User: My target is the pyrin domain of human NACHT, LRR and PYD domains-containing protein 13, and the site is a mostly helical patch on its surface.

The target sequence is: MNFSVITCPNGGTNQGLLPYLMALDQYQLEEFKLCLEPQQLMDFWSAPQGHFPRIPWANLRAADPLNLSFLLDEHFPKGQAWKVVLGIFQTMNLTSLCEKVRAEMKE

My starting design, an 87-residue minibinder, is: NLLAMGAGGTPEERQERRELLDMMIELNQSMIDLAEMRIGRHQDIVRNSGSEEERESSRREIEANEAALRAAEAELQRVMAAAARAQ

The two are predicted to dock like this:
């Protein structure tokens, strides 16, 4: 039984990322995808989590925000996907979204 | 340090090195694409925005991305040279 009012703000749903991805306009969504591609490559060889497959560019390129939220959920451990999203939003200078994502990650 | 890896070794080690160098090429090409997109987008903002604060922020983004572009291009050249030696 999970009573998690205090300790689980992200709820463990795959929709935790979706509102933030939907907030991106079309240019921002494309920029996000271009940021994610090199981030996956850097994560592969700079961290010991090399056993989860990267999202193929063809799938990433075609994704709408809903599909992108599923791809992120499938290809990253929950904590790591949020961290990747925060890092990308920071490089995109999306200050309001960064604040919201940080609040979701706070323990 | 992947660029410092020696050219010798077992056939398996040489193959692993070639695969890692190919990945570094892909990485730097992706970083070039990103920087070019950001430069173009921010150039449009500088041209079209009525907000002085927004235009100045975009000029800083252009400068940062031009630096990132130059760095990725230089790294790409170094990696391509290393990959040619590893074939």
């Amino acid at each position: 039984m999970n009573f998690s009012v205090i300790t689980c703000p992200n709820g463990g749903t795959n929709q935790g990322l979706l509102p933030y991805l939907m907030a991106l306009d079309q240019y921002q969504l494309e920029e996000f995808k271009l940021c994610l591609e090199p981030q996956q490559l850097m994560d592969f060889w700079s961290a010991p989590q090399g056993h989860f497959p990267r999202i193929p560019w063809a799938n990433l390129r075609a994704a709408d925000p809903l599909n992108l939220s599923f791809l992120l959920d499938e290809h990253f451990p929950k904590g790591q996907a949020w961290k990747v999203v925060l890092g990308i939003f920071q490089t995109m200078n999306l200050t309001s979204l960064c604040e919201k994502v940080r609040a979701e990650m706070k323990e | 340090n992947l660029l410092a890896m020696g050219a010798g070794g077992t056939p398996e080690e040489r193959q692993e090195r070639r695969e890692l160098l190919d990945m570094m090429i892909e990485l730097n090409q992706s970083m070039i694409d990103l920087a070019e997109m950001r430069i173009g987008r921010h150039q449009d903002i500088v041209r079209n925005s009525g907000s002085e604060e927004e235009r100045e922020s975009s000029r800083r983004e252009i400068e940062a991305n031009e630096a990132a572009l130059r760095a990725a291009e230089a790294e790409l050249q170094r990696v391509m040279a290393a990959a040619a030696r590893a074939q």

How should I read your answers about mutations in the binder?

Expert: Every structure and every change in binding is a prediction, with no measurement behind it. Each mutant is built on the running best and compared with it, beginning with your starting design.

User: Met23 is in the binder's first helix. Does Met23→Leu strengthen binding to the target?

Expert: The starting design cannot be placed reliably on the target, so the partners of Met23 are unknown. No, predicted binding stays about the same. The mutant's placement is uncertain too, and Met23 stays.

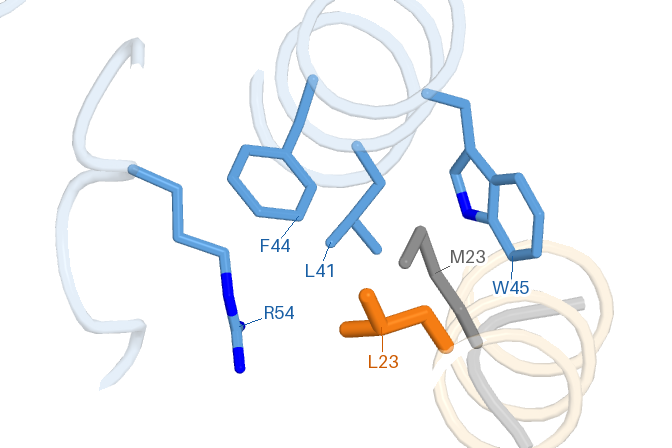
Met23→Leu is shown with the old side chain in gray, the new one in orange, and target Leu41, Phe44, Trp45 and Arg54 in blue. These views use one predicted model apiece and draw its polar contacts as dashes; the text follows the consensus of the predictions, so the two can differ.

User: Would ordering Leu34→Ala, in the same helix, give me a better binder than I have now?

Expert: What binder Leu34 touches is likewise unclear. No, the prediction is a worse binder. Alanine may remove useful hydrophobic bulk, but neither design has a dependable pose to confirm that. Leucine stays.

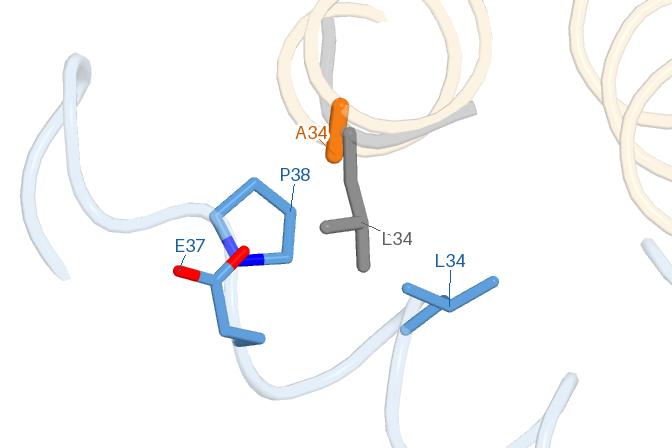
Leu34→Ala is shown near target Leu34, Glu37 and Pro38, with the old binder laid onto the new pose.

User: At that same position, is Leu34→Val expected to be affinity-enhancing or affinity-reducing?

Expert: It is expected to be neither. The pose is still unsettled, so I can only infer that valine preserves some bulk that alanine lacks. The starting design remains the running best.

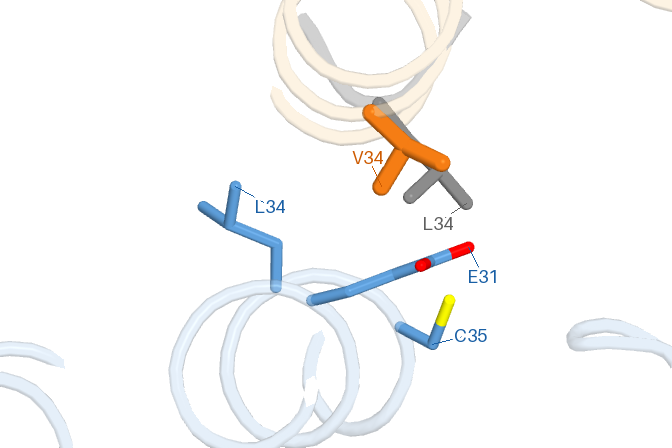
Leu34→Val is shown beside target Glu31, Leu34 and Cys35.

User: Does Met37→Phe turn this into a better or a worse binder?

Expert: Met37 sits a turn further along the helix, with no contacts I can trust. The prediction is a far better binder. There is now a well-defined pose, with Phe37 against target Tyr27's neighbourhood on the helical surface, contacting Glu30, Glu31 and Leu34. A rigid ring probably covers the leucine and the glutamates' carbon stems better than flexible methionine does. This becomes the running best.

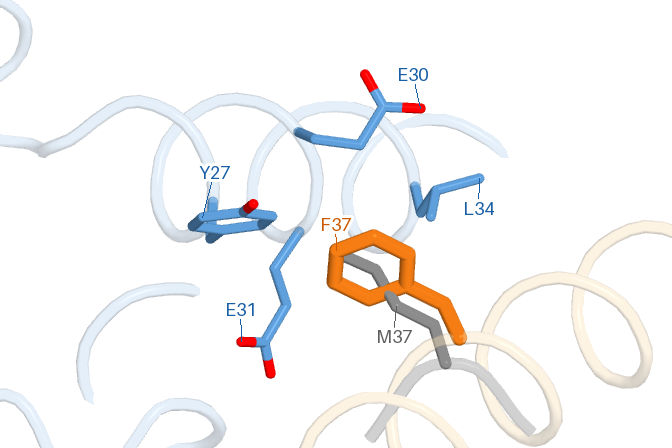
Met37→Phe is shown with target Tyr27, Glu30, Glu31 and Leu34.

User: Binder Glu26 forms a salt bridge with target Arg54 but lies near the negative charge of target Glu37. Following Glu26→Met, how does the binder compare with the running best?

Expert: It is predicted to bind comparably. Met26 rests on target Leu41, and binder Phe37, Arg41 and Asp44 reach target Tyr27, while Met23 leaves target Trp45. New packing and reduced repulsion may offset the lost salt bridge. Glu26 stays.

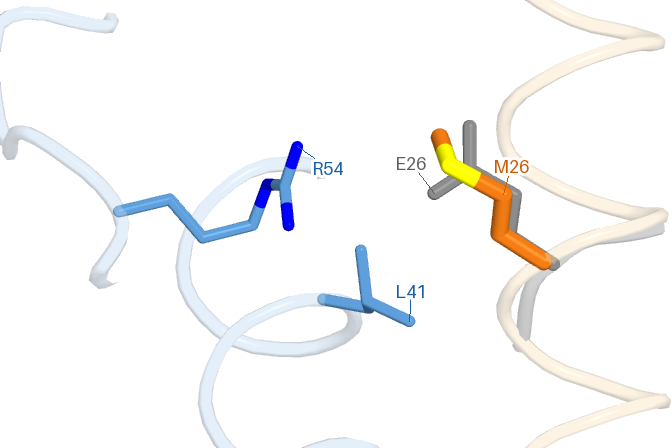
Glu26→Met is shown beside target Leu41 and Arg54.

User: Binder Leu27 nestles against target Pro38, Leu41 and Met42. What verdict would you give Leu27→Thr?

Expert: Unfavourable; predicted binding goes down. Thr27 keeps Leu41 and Met42 but loses Pro38. Despite some gains further along the helix, binder Leu20 and Met23 also leave target Trp45. A small, polar side chain seems a poor match for this hydrophobic patch, so Leu27 stays.

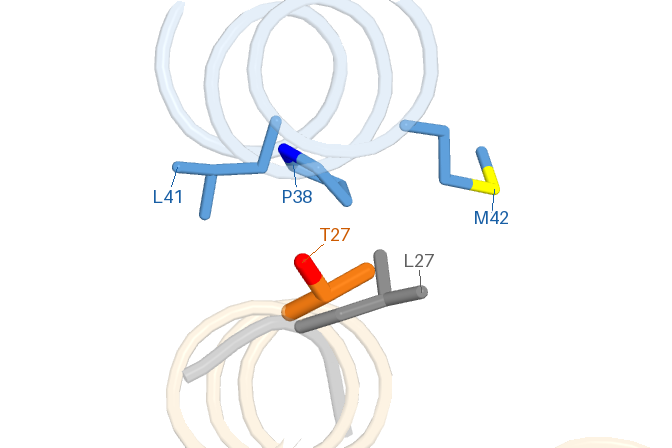
Leu27→Thr is shown with target Pro38, Leu41 and Met42.

User: One turn along, binder Met31 only grazes target Pro38. Does Met31→Leu strengthen binding?

Expert: Yes, it slightly strengthens predicted binding. Leu31 settles against Pro38, and binder Phe37 gains contact with target Tyr27. Leucine's forked tip probably fits the proline ring more snugly. The mutation joins Phe37 in the running best.

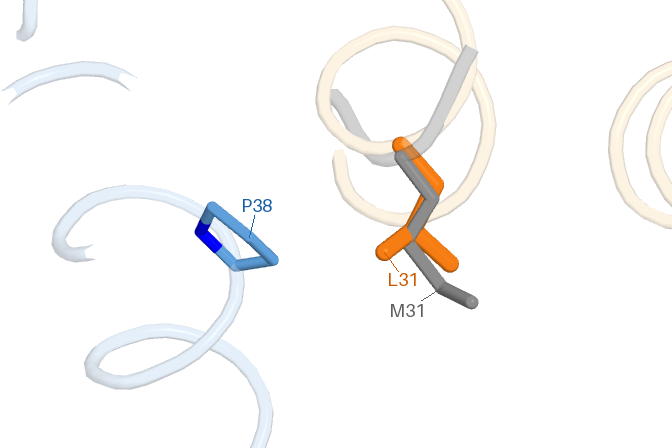
Met31→Leu is shown beside target Pro38.

User: With Leu31 now resting on that proline, would ordering Leu31→Val give me a better binder?

Expert: No, it is modelled as a worse binder. Val31 scarcely reaches Pro38, although binder Glu26 picks up target Leu41. Valine is one carbon shorter, which suggests that this position needs reach as well as hydrophobicity. Leu31 stays.

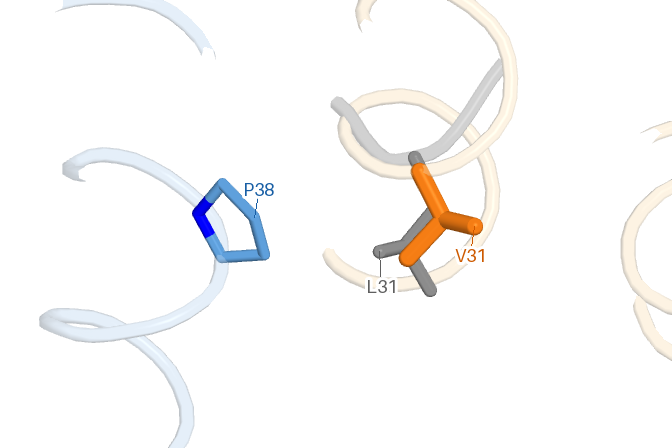
Leu31→Val is shown next to target Pro38.

User: Binder Asp33 just brushes target Leu34. Is Asp33→Ile expected to enhance or reduce affinity?

Expert: It is expected to do neither. Ile33 makes fuller contact with that leucine, and binder Met24 meets target Trp45. Position 33 may be too peripheral for extra packing to matter, and the mutation is not kept.

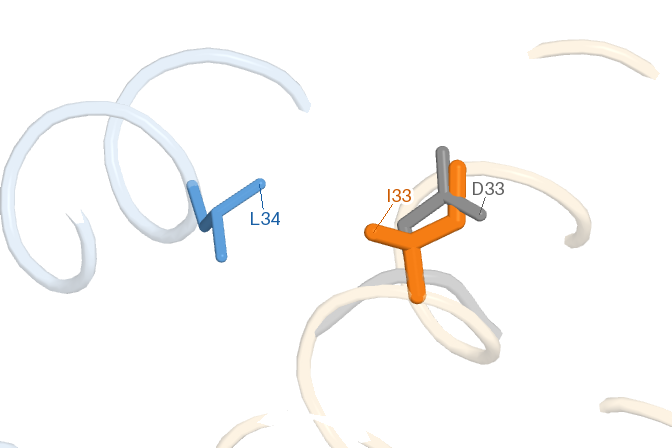
Asp33→Ile is shown beside target Leu34.

User: Binder Arg38 lies against target Glu31, forms a salt bridge with it, and hydrogen-bonds to the side chain and backbone of target Thr91. Does Arg38→Ile make a better or a worse binder?

Expert: A far worse binder, by prediction, and one that can no longer be placed reliably. Isoleucine supplies neither a positive charge nor side-chain hydrogen bonds, so it probably removes an anchor that fixes the helix on the target. Arg38 stays.

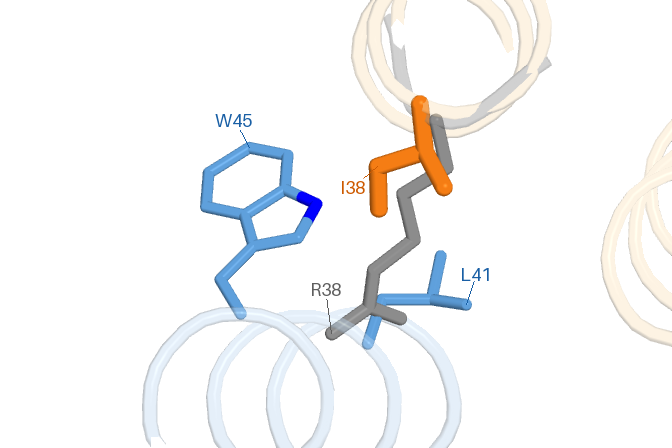
Arg38→Ile is shown with target Leu41 and Trp45, with the old binder laid onto the new pose.

User: Binder Glu26 still pairs with target Arg54, close to target Glu37. Following Glu26→Phe, how does the binder compare with the running best?

Expert: It is predicted to bind far worse. Phe26 presses on target Glu37 and Leu41, but binder Ser30 loses Glu37, and Arg38 loses both its packing against target Glu31 and its bond to the backbone of target Thr91. Since methionine is tolerated here, the likely cause is the rigid ring shifting the helix, more than the missing salt bridge. Glu26 stays.

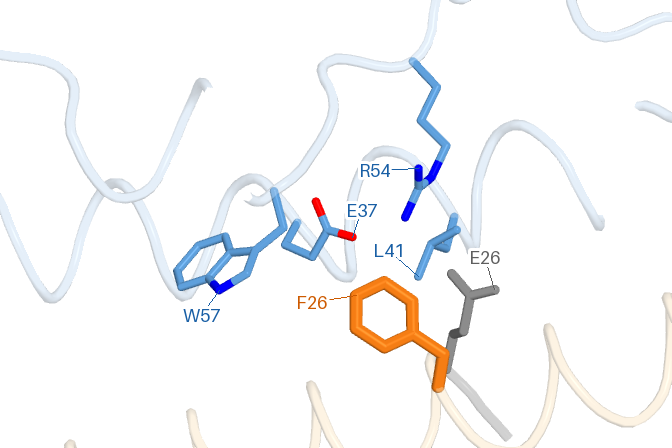
Glu26→Phe is shown among target Glu37, Leu41, Arg54 and Trp57.

User: Binder Leu20, at one end of the interface, leans on target Trp45. What is your verdict on Leu20→Tyr?

Expert: Mildly favourable; computed binding goes up slightly. Tyr20 also lies against Trp45, while binder Met23 loses target Phe44. Two aromatic rings may pair well, but the contacts do not clearly explain the gain. Tyr20 joins Leu31 and Phe37 in the running best.

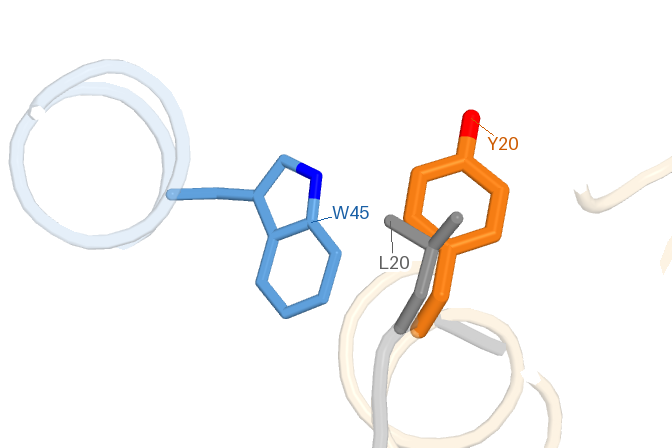
Leu20→Tyr is shown beside target Trp45.

User: Binder Ser30 sits against target Glu37 and Pro38. Does Ser30→Lys strengthen binding?

Expert: No, modelled binding stays about the same. Lys30 touches Glu37 without forming a salt bridge and gives up Pro38. Binder Glu26 is no longer close to Glu37's charge, so eased repulsion may balance the lost contact. Ser30 stays.

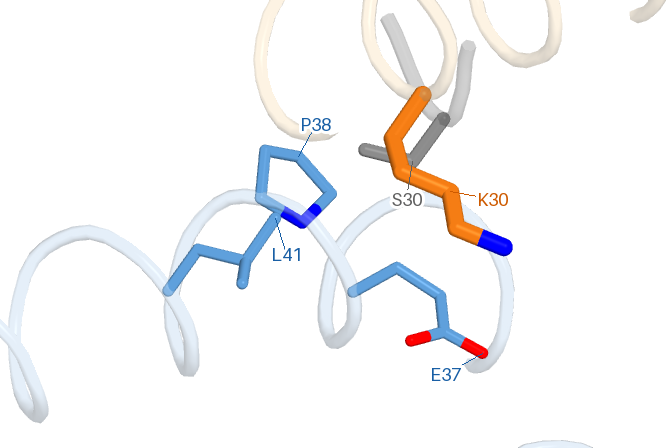
Ser30→Lys is shown with target Glu37, Pro38 and Leu41.

User: Binder Glu26 is thus still attracted by target Arg54 and repelled by target Glu37. Would ordering Glu26→Gln give me a better binder?

Expert: No, an equivalent binder is predicted. Gln26 hydrogen-bonds to Arg54. The neutral amide gives up both the salt bridge and the repulsion, and those changes plausibly cancel. The running best is unchanged.

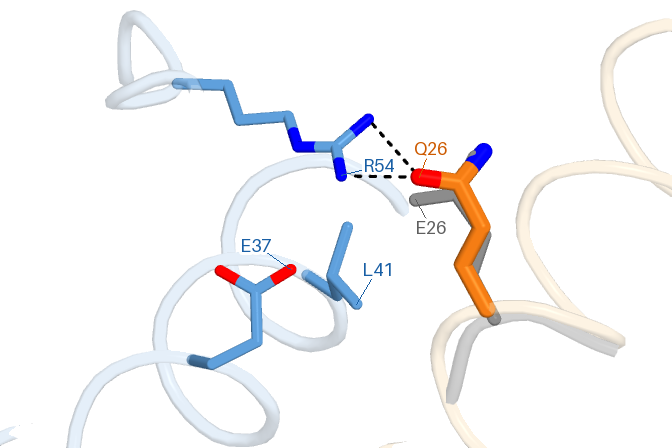
Glu26→Gln is shown near target Glu37, Leu41 and Arg54.

User: Binder Asp33 still has only a glancing contact with target Leu34. Is Asp33→Val expected to be affinity-enhancing or affinity-reducing?

Expert: It is expected to be neither. Val33 also just skims that leucine, and added contacts elsewhere, with target Leu41 and Thr91, bring no evident benefit. As with isoleucine, this suggests a tolerant edge position. Asp33 stays.

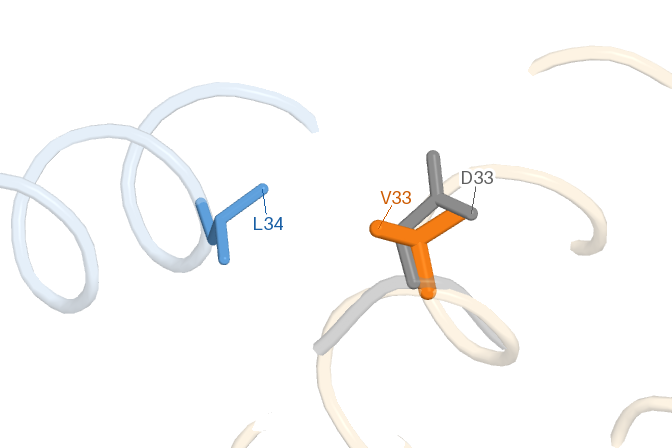
Asp33→Val is shown next to target Leu34.

User: Binder Gln29 has no consistent contact with the target. Does Gln29→Glu give a better or a worse binder?

Expert: Neither; it stays comparable in the prediction. Glu29 also finds no lasting partner, which probably explains why its charge matters little. Elsewhere, binder Arg41 switches its salt bridge from target Glu31 to Asp25. The mutation is not kept.

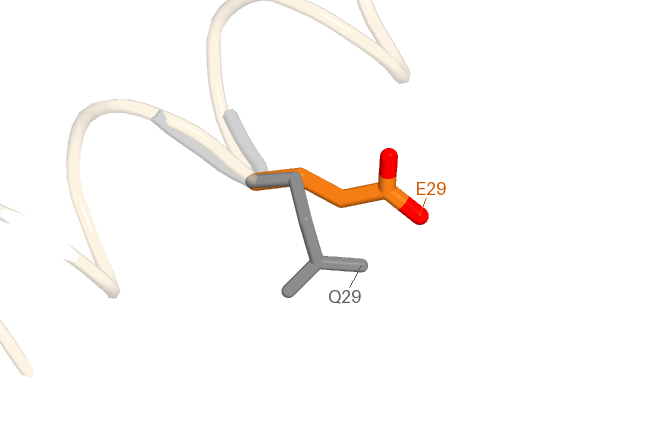
Gln29→Glu is shown with no target residue close enough to be drawn.

User: Binder Tyr20 lies against target Trp45. Following Tyr20→Asp, how does binding compare with the running best?

Expert: It is predicted to be comparable. Asp20 hardly reaches Trp45, but binder Met24 now meets that ring, and Met23 gains target Leu41 and Phe44. The methionines may compensate, so an aromatic residue at position 20 appears optional. Tyr20 stays.

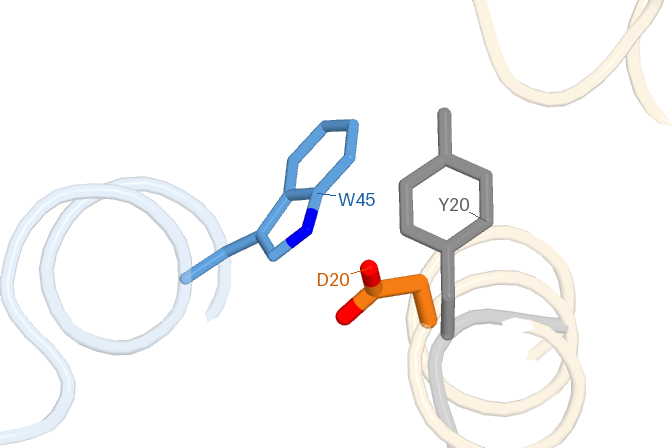
Tyr20→Asp is shown beside target Trp45.

User: In the current pose, binder Leu34 contacts the target's own Leu34 and Cys35. What verdict would you give Leu34→Ile?

Expert: Mildly unfavourable; predicted binding goes down slightly. Ile34 keeps both partners and adds target Pro38, but among other shifts, binder Leu27 loses target Met42 and Ser30 loses target Glu37. Isoleucine's shape may nudge neighbouring packing, though the similarly branched valine is neutral in the starting design. Leucine stays.

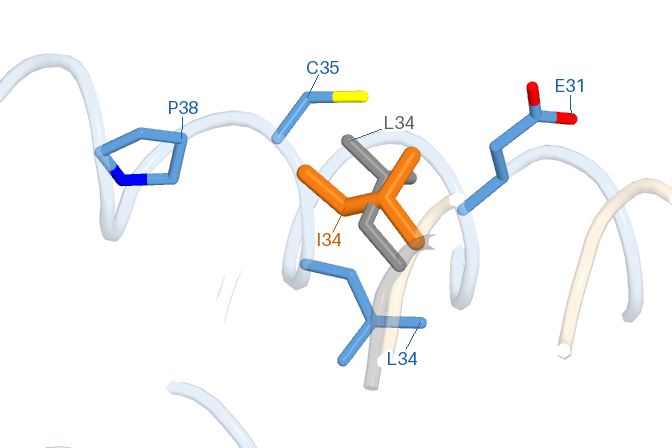
Leu34→Ile is shown with target Glu31, Leu34, Cys35 and Pro38.

User: Which design ranks highest overall?

Expert: The one carrying Leu20→Tyr + Met31→Leu + Met37→Phe, which is predicted to bind far better than the start and has a confidently modelled interface. Phe37 supplies the large step, and the other two add slight ones.

Its sequence is: NLLAMGAGGTPEERQERREYLDMMIELNQSLIDLAEFRIGRHQDIVRNSGSEEERESSRREIEANEAALRAAEAELQRVMAAAARAQ

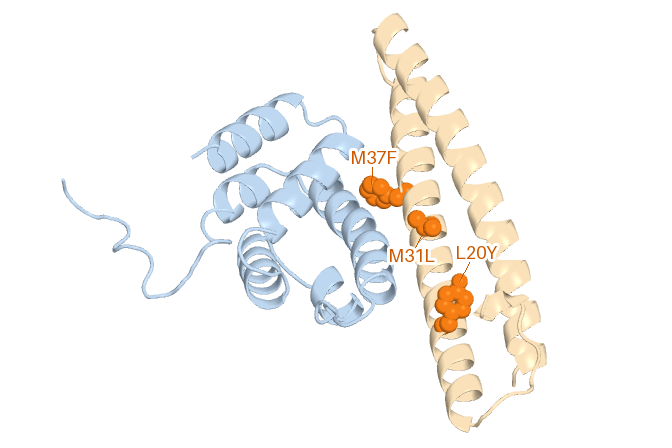
The whole final complex is shown with the target in pale blue, the binder in pale orange, and the side chains that differ from the start as orange spheres.

User: What does this target want from a binder?

Expert: The predictions favour a helix with a hydrophobic face and a charged anchor. They call for phenylalanine at binder position 37, over target Tyr27, Glu30, Glu31 and Leu34, and arginine at 38, holding target Glu31 and Thr91. Binder Arg41 also pairs with Glu31, though no mutant tests it. Leucines suit the middle: position 27 against target Pro38, Leu41 and Met42, position 31 against Pro38, and position 34 against target Leu34 and Cys35.

Other binder positions look more forgiving. Tyrosine at 20 has a slight edge over leucine beside target Trp45, yet aspartate does about as well. Positions 29, 30 and 33 accept the substitutions tried, and 26 accepts glutamate, glutamine or methionine.

The predictions argue against phenylalanine at 26, threonine at 27, valine at 31, and alanine or, mildly, isoleucine at 34. Extra hydrophobic contact alone does not reliably improve predicted binding, and it should not come at the cost of Arg38's polar bonds.